# Mutating a nanobody against a bacterial SIS domain-containing protein

The target is an SIS domain-containing protein from Pseudomonadota, possibly a single domain of it, and the binder is a 123-residue nanobody. Every structure and binding outcome here is computed, and none has been checked by experiment.

Target sequence: MTRSRTPLEAAAGKLIAAIQKEWGIEAGEPGSAESEKVMHAAHGLLQAAAKSGSIAGVIGSGSVSTFLGEQWVQAHPRVLPYIAALEDA

Starting nanobody: QVQLQESGGGLVQAGGSLRLSCAASGRIDDNYPIGWFRQAPGKEREFVTAILLYPDNKNYADSVKGRFTISRDNAKNTAYLQMNSLKPEDTAVYYCAGAPEFFSKDSEWWDYWGQGTQVTVSS

Modelled complex:
């Protein structure tokens, strides 16, 4: 470990981990490609947290759920606590 | 509390093969990505490949797809990198790495690193 993570970075990392778990459950299923795209988008949140200390530049005035895709989020309710934690960070 | 040790590096002629090993000790979480990065002189460390435990999910940099294969022996807590059809461009120090939370191709988010093993591919 080379540096401490901020609370925002930690929350974004936990969200990525939750999405990664959903993606892993779906291996070989038709929806796996969409979950992979959502995981890539979630890395954008981590990058913003690390670079500027805020996710506002990525999500604008919207929500994390809107940024990731409302339909995908509704289909994957296990990620909701991690989205909430990231927005509260 | 994870220690990683690479082995298997060396000198090989272009077109040849090598197998690298990465032995992990200490506590490993269930979904603990293990991967390989490499660094050539004067270049930044770059992602090569990674394997996730649950389910078995493998990722490869485009430059090594079809030539390199990652595998994992969970009983031995060891990951392997089979490198075939080696090219001079593959010459680098190869680092085994562990990421206890999530997979990333960005080395910044990998917490545990081996000491590195030199791979030299002569033309």
């Amino acid at each position: 470990m080379t540096r401490s993570r901020t609370p925002l970075e930690a929350a974004a990392g936990k969200l990525i981990a939750a999405i990664q778990k959903e993606w892993g459950i779906e291996a070989g299923e038709p929806g796996s490609a969409e979950s992979e795209k959502v995981m890539h988008a979630a890395h954008g949140l981590l990058q913003a947290a690390a670079k500027s200390g805020s996710i506002a530049g990525v999500i604008g005035s919207g929500s994390v759920s809107t940024f990731l895709g409302e339909q995908w989020v509704q289909a994957h309710p296990r990620v909701l606590p991690y989205i909430a934690a990231l927005e509260d960070a | 509390q994870v220690q990683l040790q690479e082995s298997g590096g060396g000198l090989v002629q272009a077109g040849g093969s090598l197998r690298l090993s990465c032995a992990a000790s200490g506590r490993i979480d269930d979904n603990y990505p293990i991967g390989w990065f490499r660094q050539a002189p004067g270049k930044e460390r770059e992602f090569v490949t990674a394997i996730l435990l649950y389910p078995d999910n493998k990722n490869y940099a485009d430059s090594v797809k079809g030539r390199f294969t990652i595998s994992r022996d969970n009983a031995k807590n060891t990951a392997y990198l089979q490198m075939n059809s080696l090219k001079p461009e593959d010459t680098a120090v190869y680092y085994c790495a562990g990421a206890p939370e999530f997979f990333s191709k960005d080395s910044e988010w990998w917490d545990y690193w081996g000491q590195g093993t030199q791979v030299t591919v002569s033309s």

The site is mostly helical. It offers a nonpolar patch around target Ile16, Ala17 and Leu46, polar groups at Gln20 and His43, and an aromatic ring at Trp23. A loop adds positively charged Arg3 and Arg5.

The nanobody initially makes most of its contacts through its third binding loop, CDR3. Its Phe102, Phe103 and Trp109 rest against the site, while Glu101, Glu108 and Asp111 pair with the target arginines. In CDR2, Leu52 meets target Gln20 and Asn57 meets target Trp23.

Numbering is sequential along each chain, without an antibody scheme. All mutations are in the nanobody, and each candidate is compared with the parent sequence, the best design so far.

## Candidate 1: P33Q, Y54L and N57Q

Would I regret ordering P33Q, Y54L and N57Q together?

Prediction: No, modelled binding improves greatly.

In CDR1, Pro33 only grazes target Gln20, whereas Gln33 has an amide and hydrogen-bonds to it. In CDR2, Tyr54 brushes target Gly24 and Ile25, while Leu54 lies against target Lys21 and makes a backbone hydrogen bond with Gln20. Gln57 keeps the contact with target Trp23, which binder Pro55 now joins. The new hydrogen bonds plausibly help, though no mutation is tested alone. All three enter the parent sequence.

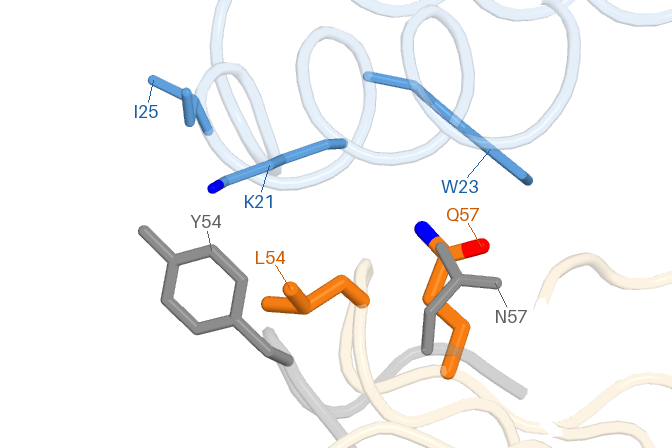
Y54L and N57Q appear beside target Lys21, Trp23 and Ile25, with old side chains gray, new ones orange and target residues blue. Throughout, dashed lines are the polar contacts of just the one model drawn; only those that persist from model to model count as bonds in the text.

## Candidate 2: L52Y and D111W

How does L52Y with D111W compare with the parent sequence?

Prediction: It probably underperforms by a wide margin.

In the parent, Leu52 rests on target Trp23 and Asp111 forms a salt bridge with target Arg5. The candidate has no reliable bound structure, so its contacts are unknown. Tryptophan cannot supply the negative charge, and tyrosine may crowd the target's ring.

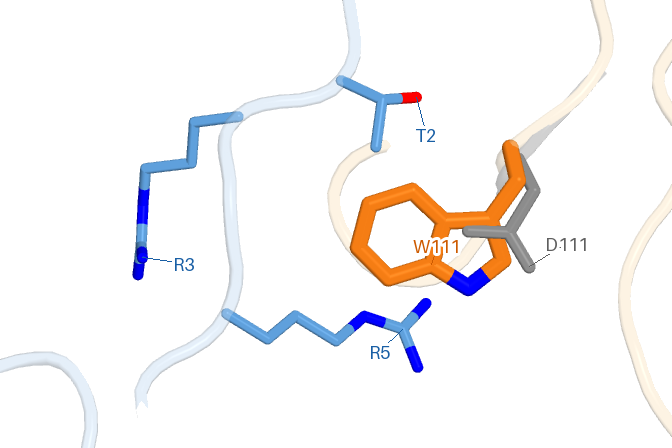
D111W is overlaid on the parent pose near target Thr2, Arg3 and Arg5.

## Candidate 3: L52S, L54W and S104R

Does the L52S, L54W and S104R variant gain or lose affinity?

Prediction: It loses a great deal of predicted affinity.

Leu52 and Leu54 normally cover target Trp23 and Lys21, while Ser104 in CDR3 skims target His43. No dependable complex emerges. Serine may leave too little nonpolar surface at 52, and tryptophan and arginine may be too bulky for their positions.

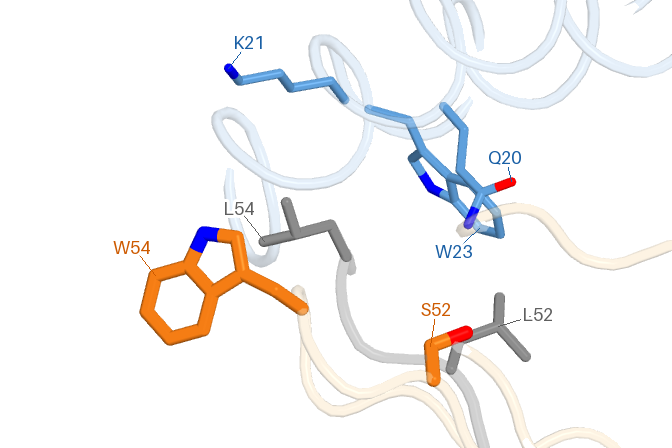
L54W and L52S are placed on the parent pose with target Gln20, Lys21 and Trp23.

## Candidate 4: L52F and W109D

Is L52F with W109D an order I'd regret?

Prediction: Probably, as computed binding gets much worse.

Trp109 spreads across target Arg5, Glu9, Leu46 and Ala50, with a backbone hydrogen bond to Arg5. Aspartate would remove that broad ring and put a negative charge near target Glu9. Phe52 also changes the shape offered to target Trp23. The candidate's placement is uncertain, so these remain inferences.

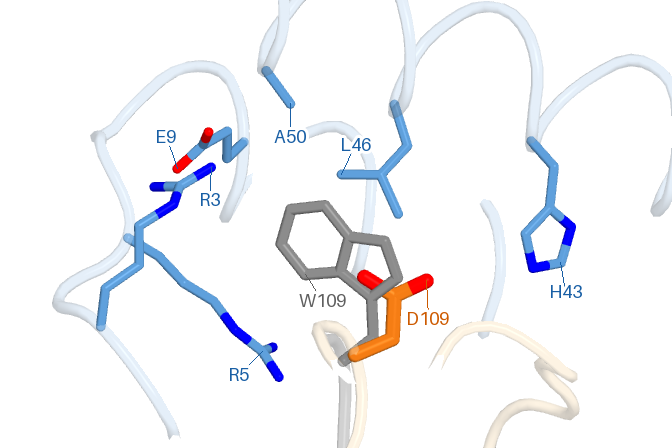
W109D is superimposed on the parent pose among target Arg5, Glu9, Leu46 and Ala50.

## Candidate 5: L54Y and S104Y

How do L54Y and S104Y affect this binder?

Prediction: It probably falls far behind the parent sequence.

Leu54, which contacts target Gln20 and Lys21, reverts to tyrosine, and a large ring replaces Ser104 beside target His43. No trustworthy binding geometry results. The starting design does accommodate Tyr54, so crowding at 104 may contribute, although the reversion could also undo some of the earlier gain.

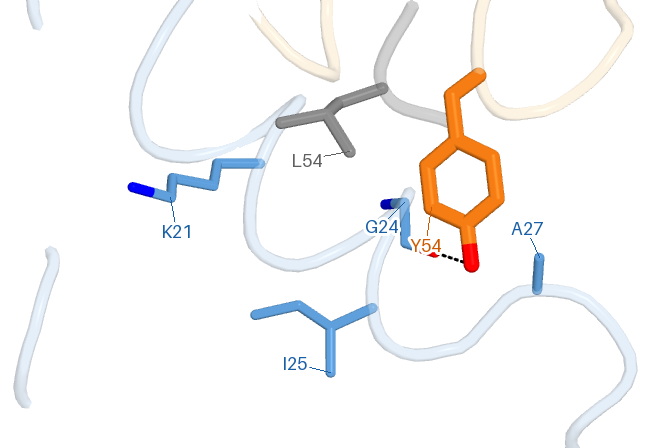
L54Y is shown with target Lys21, Gly24, Ile25 and Ala27.

## Candidate 6: E101L and F103W

Could you tell me whether E101L with F103W raises or lowers affinity?

Prediction: Expected affinity drops sharply.

Glu101 bridges to target Arg5 and Lys14, and Phe103 makes backbone hydrogen bonds with target Gln20 and His43. The candidate cannot be positioned with confidence. Leucine cannot form either salt bridge, and the larger ring at 103 might push the backbone away from its partners.

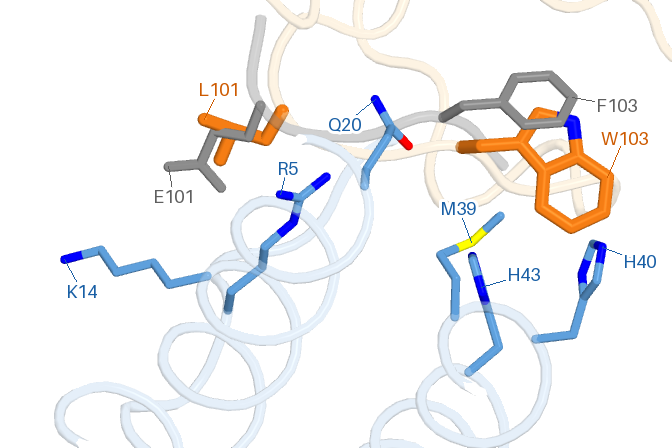
F103W and E101L are drawn with target Arg5, Lys14, Gln20, Met39 and His43.

## Candidate 7: Q33K, L52Y and D111T

Would I be sorry to order Q33K, L52Y and D111T?

Prediction: Probably, since modelled binding is far weaker.

These mutations affect Gln33's hydrogen bond to target Gln20, Leu52's packing against target Trp23 and Asp111's salt bridge to target Arg5. The new contacts are unresolved. Adding lysine while removing aspartate makes the binder more positive, which may suit this arginine-bearing site poorly.

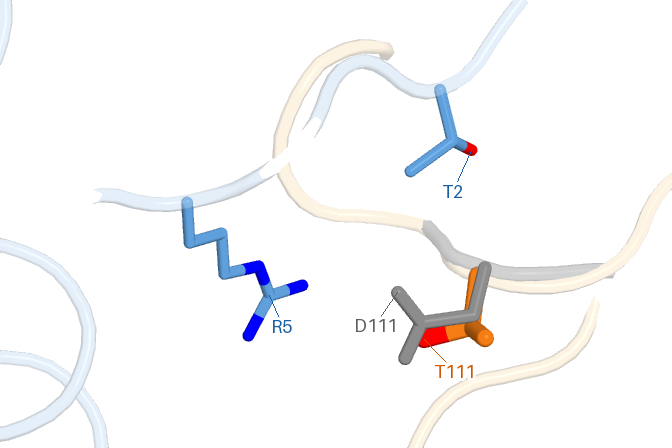
D111T is laid over the parent pose next to target Thr2 and Arg5.

## Candidate 8: P55E and E101G

How does P55E with E101G measure up against the parent sequence?

Prediction: It is likely to do much worse.

Pro55 sits against target Trp23 and Gly24, and Glu101 pairs with target Arg5 and Lys14. Glycine has no side chain to make those pairs. Removing a proline and adding a glycine could also loosen both loops, though there is no convincing complex to inspect.

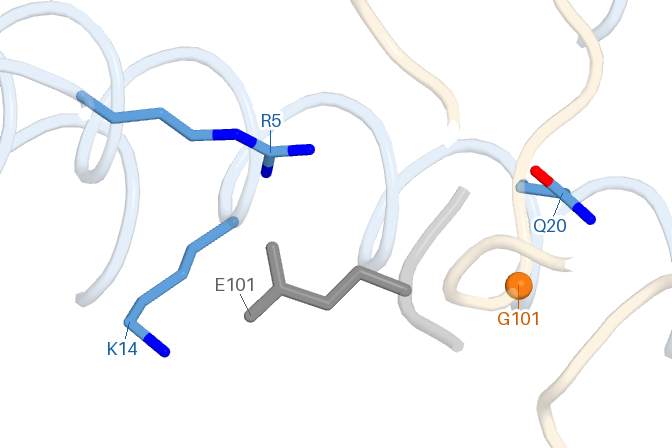
E101G is mapped onto the parent pose with target Arg5, Lys14 and Gln20.

## Candidate 9: F102V and E108Q

Is affinity gained or lost with F102V and E108Q?

Prediction: The computed loss is large.

Phe102 covers target Gly13, Ile16, Ala17 and Leu46, where small helical residues leave room for a ring. Valine is probably too short to fill that space. Glutamine resembles Glu108 in shape but lacks the charge that pairs with target Arg3. The bound arrangement is uncertain, and either mutation could be responsible.

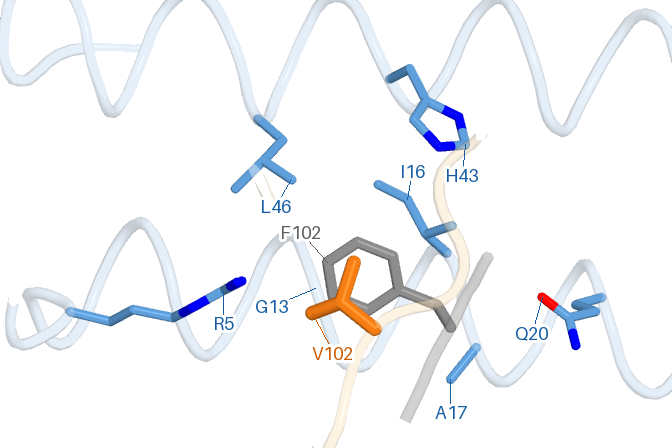
F102V is shown among target Gly13, Ile16, Ala17 and Leu46.

## Candidate 10: L54I and Q57G

Would I regret ordering L54I with Q57G?

Prediction: No, binding is expected to improve.

Leu54 contacts target Gln20 and Lys21, whereas Ile54 settles against target Trp23 and Gly24. Gly57 gives up Gln57's contact with that tryptophan, and binder Pro55 loses it too. Isoleucine's branching may fit this surface better, or glycine may relax the loop, but the contacts alone don't explain the gain. Both mutations join the parent sequence.

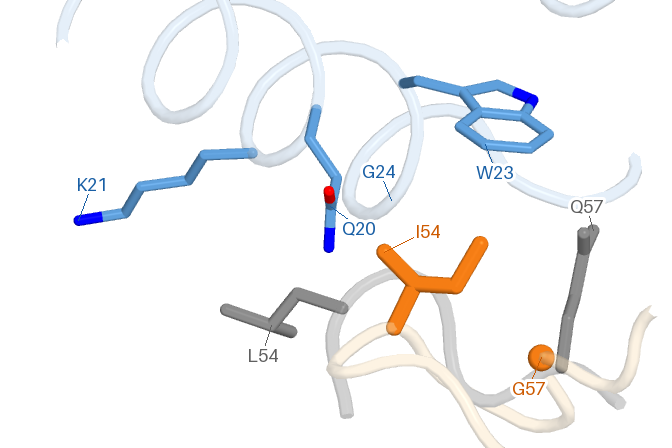
L54I and Q57G appear with target Gln20, Lys21, Trp23 and Gly24.

## Candidate 11: L52Y and L53W

How does the binder fare with L52Y and L53W?

Prediction: It probably trails the new parent sequence by a long way.

Leu52 still leans on target Trp23 in the parent, and Leu53 only just reaches target Gln20. Adjacent large aromatics may overfill this part of CDR2, although no reliable structure is available to confirm a clash.

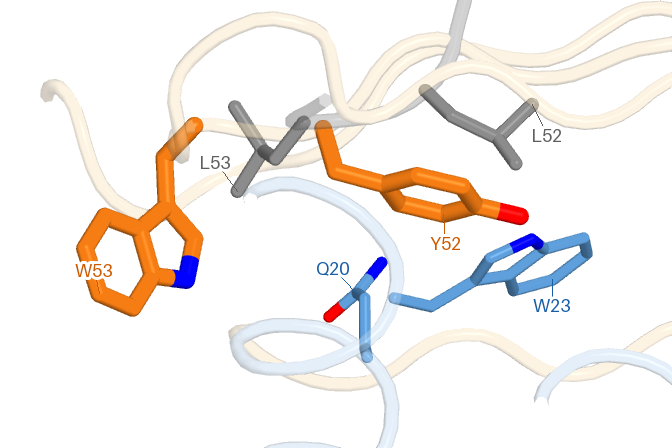
L52Y and L53W are drawn beside target Gln20 and Trp23.

## Candidate 12: I54V and S104E

Does I54V with S104E gain or lose affinity?

Prediction: Modelled affinity falls steeply.

Valine trims a carbon from Ile54, which contacts target Trp23 and Gly24. Glutamate adds length and charge where Ser104 lightly meets target His43. Without a credible complex, the cause stays open, but arginine, tyrosine and glutamate at 104 have all appeared in poorer candidates, suggesting limited room.

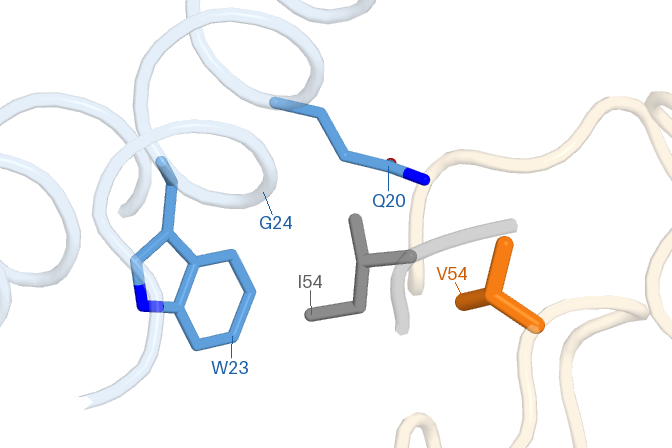
I54V is overlaid on the parent pose by target Gln20, Trp23 and Gly24.

## Candidate 13: L52I and P55H

Is L52I with P55H something I'd regret ordering?

Prediction: Probably, because predicted binding is much worse.

Ile52 keeps Leu52's contact with target Trp23, and His55 reaches both Trp23 and Gly24, where Pro55 meets only Gly24. Binder Phe103 also picks up target His40. However, Ile54 loses target Trp23 and Trp109 loses its backbone hydrogen bond to target Arg5. The added contacts may come at the price of shifting better ones.

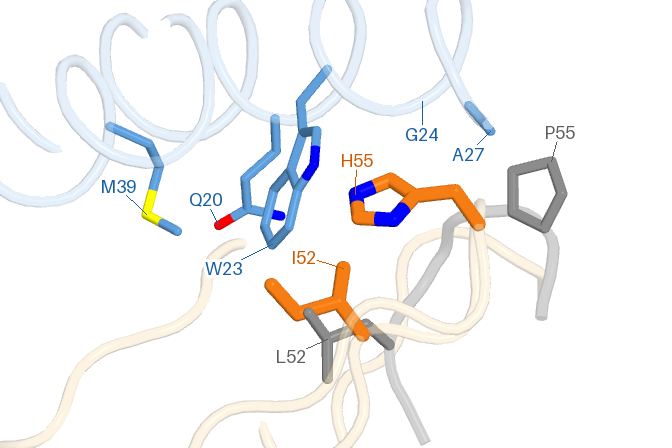
P55H and L52I are shown with target Gln20, Trp23, Gly24 and Ala27.

## Candidate 14: L53W and W109Y

How does L53W with W109Y compare with the parent sequence?

Prediction: It probably performs far worse.

Tyr109 keeps target Leu46 but loses Trp109's contacts with target Arg5, Glu9 and Ala50, including the backbone hydrogen bond. Trp53 finds no stable partner where Leu53 grazes target Gln20, although binder Leu52 now reaches that glutamine. The smaller footprint at 109 is a likely cause, suggesting that a single ring cannot span this patch.

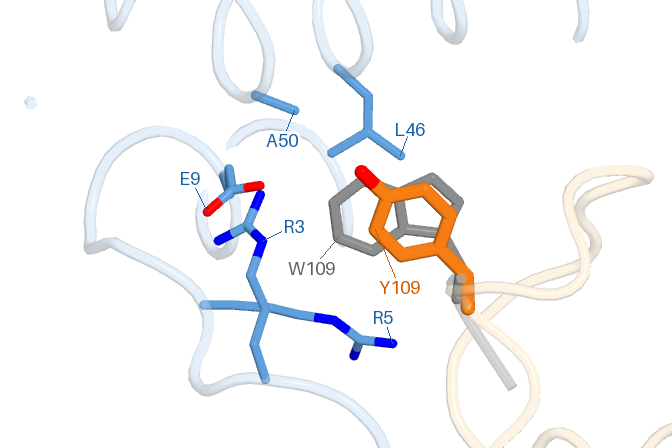
W109Y appears among target Arg5, Glu9, Leu46 and Ala50.

## Candidate 15: I54P and E108T

Could you tell me which way affinity moves with I54P and E108T?

Prediction: It is expected to fall a long way.

Pro54 loses Ile54's hold on target Trp23 and Gly24. Short, neutral Thr108 only brushes target Arg3, in place of Glu108's salt bridge. Binder Pro55 gains target Trp23 and binder Phe102 gains target Arg5, but these contacts apparently cannot make up for the lost packing and charge pairing.

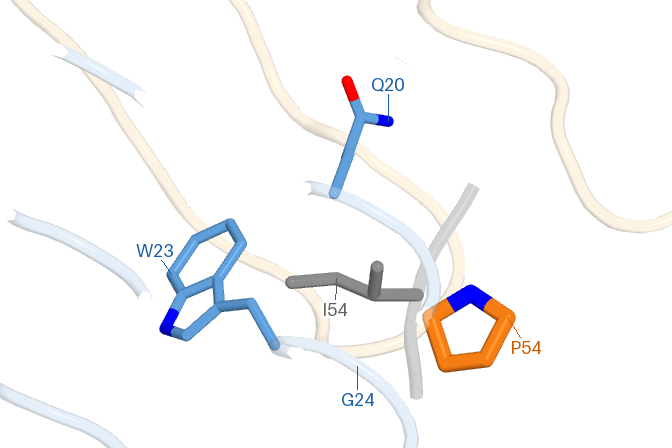
I54P is drawn next to target Gln20, Trp23 and Gly24.

## Candidate 16: P55R, E108Q and W109D

Would I regret an order for P55R, E108Q and W109D?

Prediction: Probably, as computed binding is far poorer.

Flexible, charged arginine replaces Pro55 against target Gly24, Glu108 loses the charge it offers target Arg3, and Trp109's ring disappears from the patch around target Leu46. No binding mode is predicted with confidence. Disrupting neighbouring CDR3 contacts is a plausible cause, and the parent sequence stays.

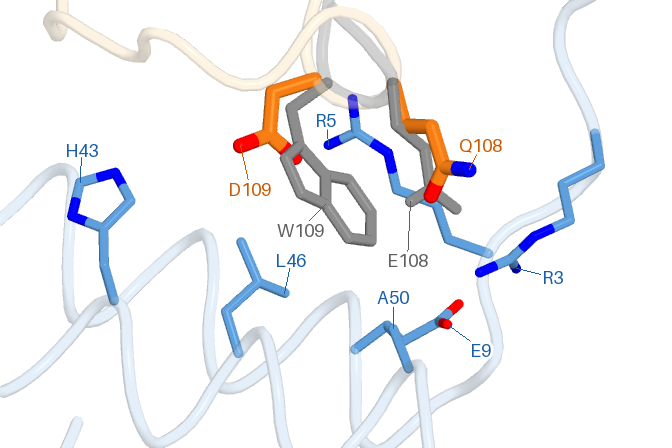
W109D and E108Q are superimposed on the parent pose with target Arg3, Arg5, Glu9 and Leu46.

## What this target wants from a binder

The best design is candidate 10, which carries P33Q, Y54I and N57G relative to the start. It is predicted to bind far better than the starting nanobody, with a confidently modelled interface.

Final nanobody: QVQLQESGGGLVQAGGSLRLSCAASGRIDDNYQIGWFRQAPGKEREFVTAILLIPDGKNYADSVKGRFTISRDNAKNTAYLQMNSLKPEDTAVYYCAGAPEFFSKDSEWWDYWGQGTQVTVSS

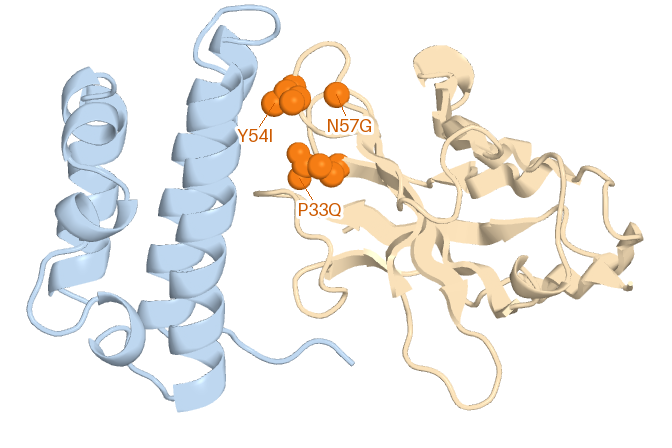
The whole final complex shows the target in pale blue, the binder in pale orange and the side chains that differ from the start as orange spheres.

In CDR3, the predictions favor large aromatics: Phe102 on the patch around target Ile16, Trp109 across target Arg5, Glu9, Leu46 and Ala50, and Phe103 against target Met39, with backbone hydrogen bonds to Gln20 and His43. They also favor acids around those rings, with Glu101 facing target Arg5 and Lys14, Glu108 facing Arg3, and Asp111 facing Arg5.

Elsewhere, they favor a hydrogen-bonding Gln33 for target Gln20 and compact nonpolar residues, Leu52, Ile54 and Pro55, along target Trp23 and Gly24. Position 57 needs no direct contact.

The predictions discourage removing the CDR3 acids, resizing its aromatics, enlarging Ser104 or loading CDR2 with bulky rings. Because every candidate combines mutations, these preferences for individual positions remain inferences.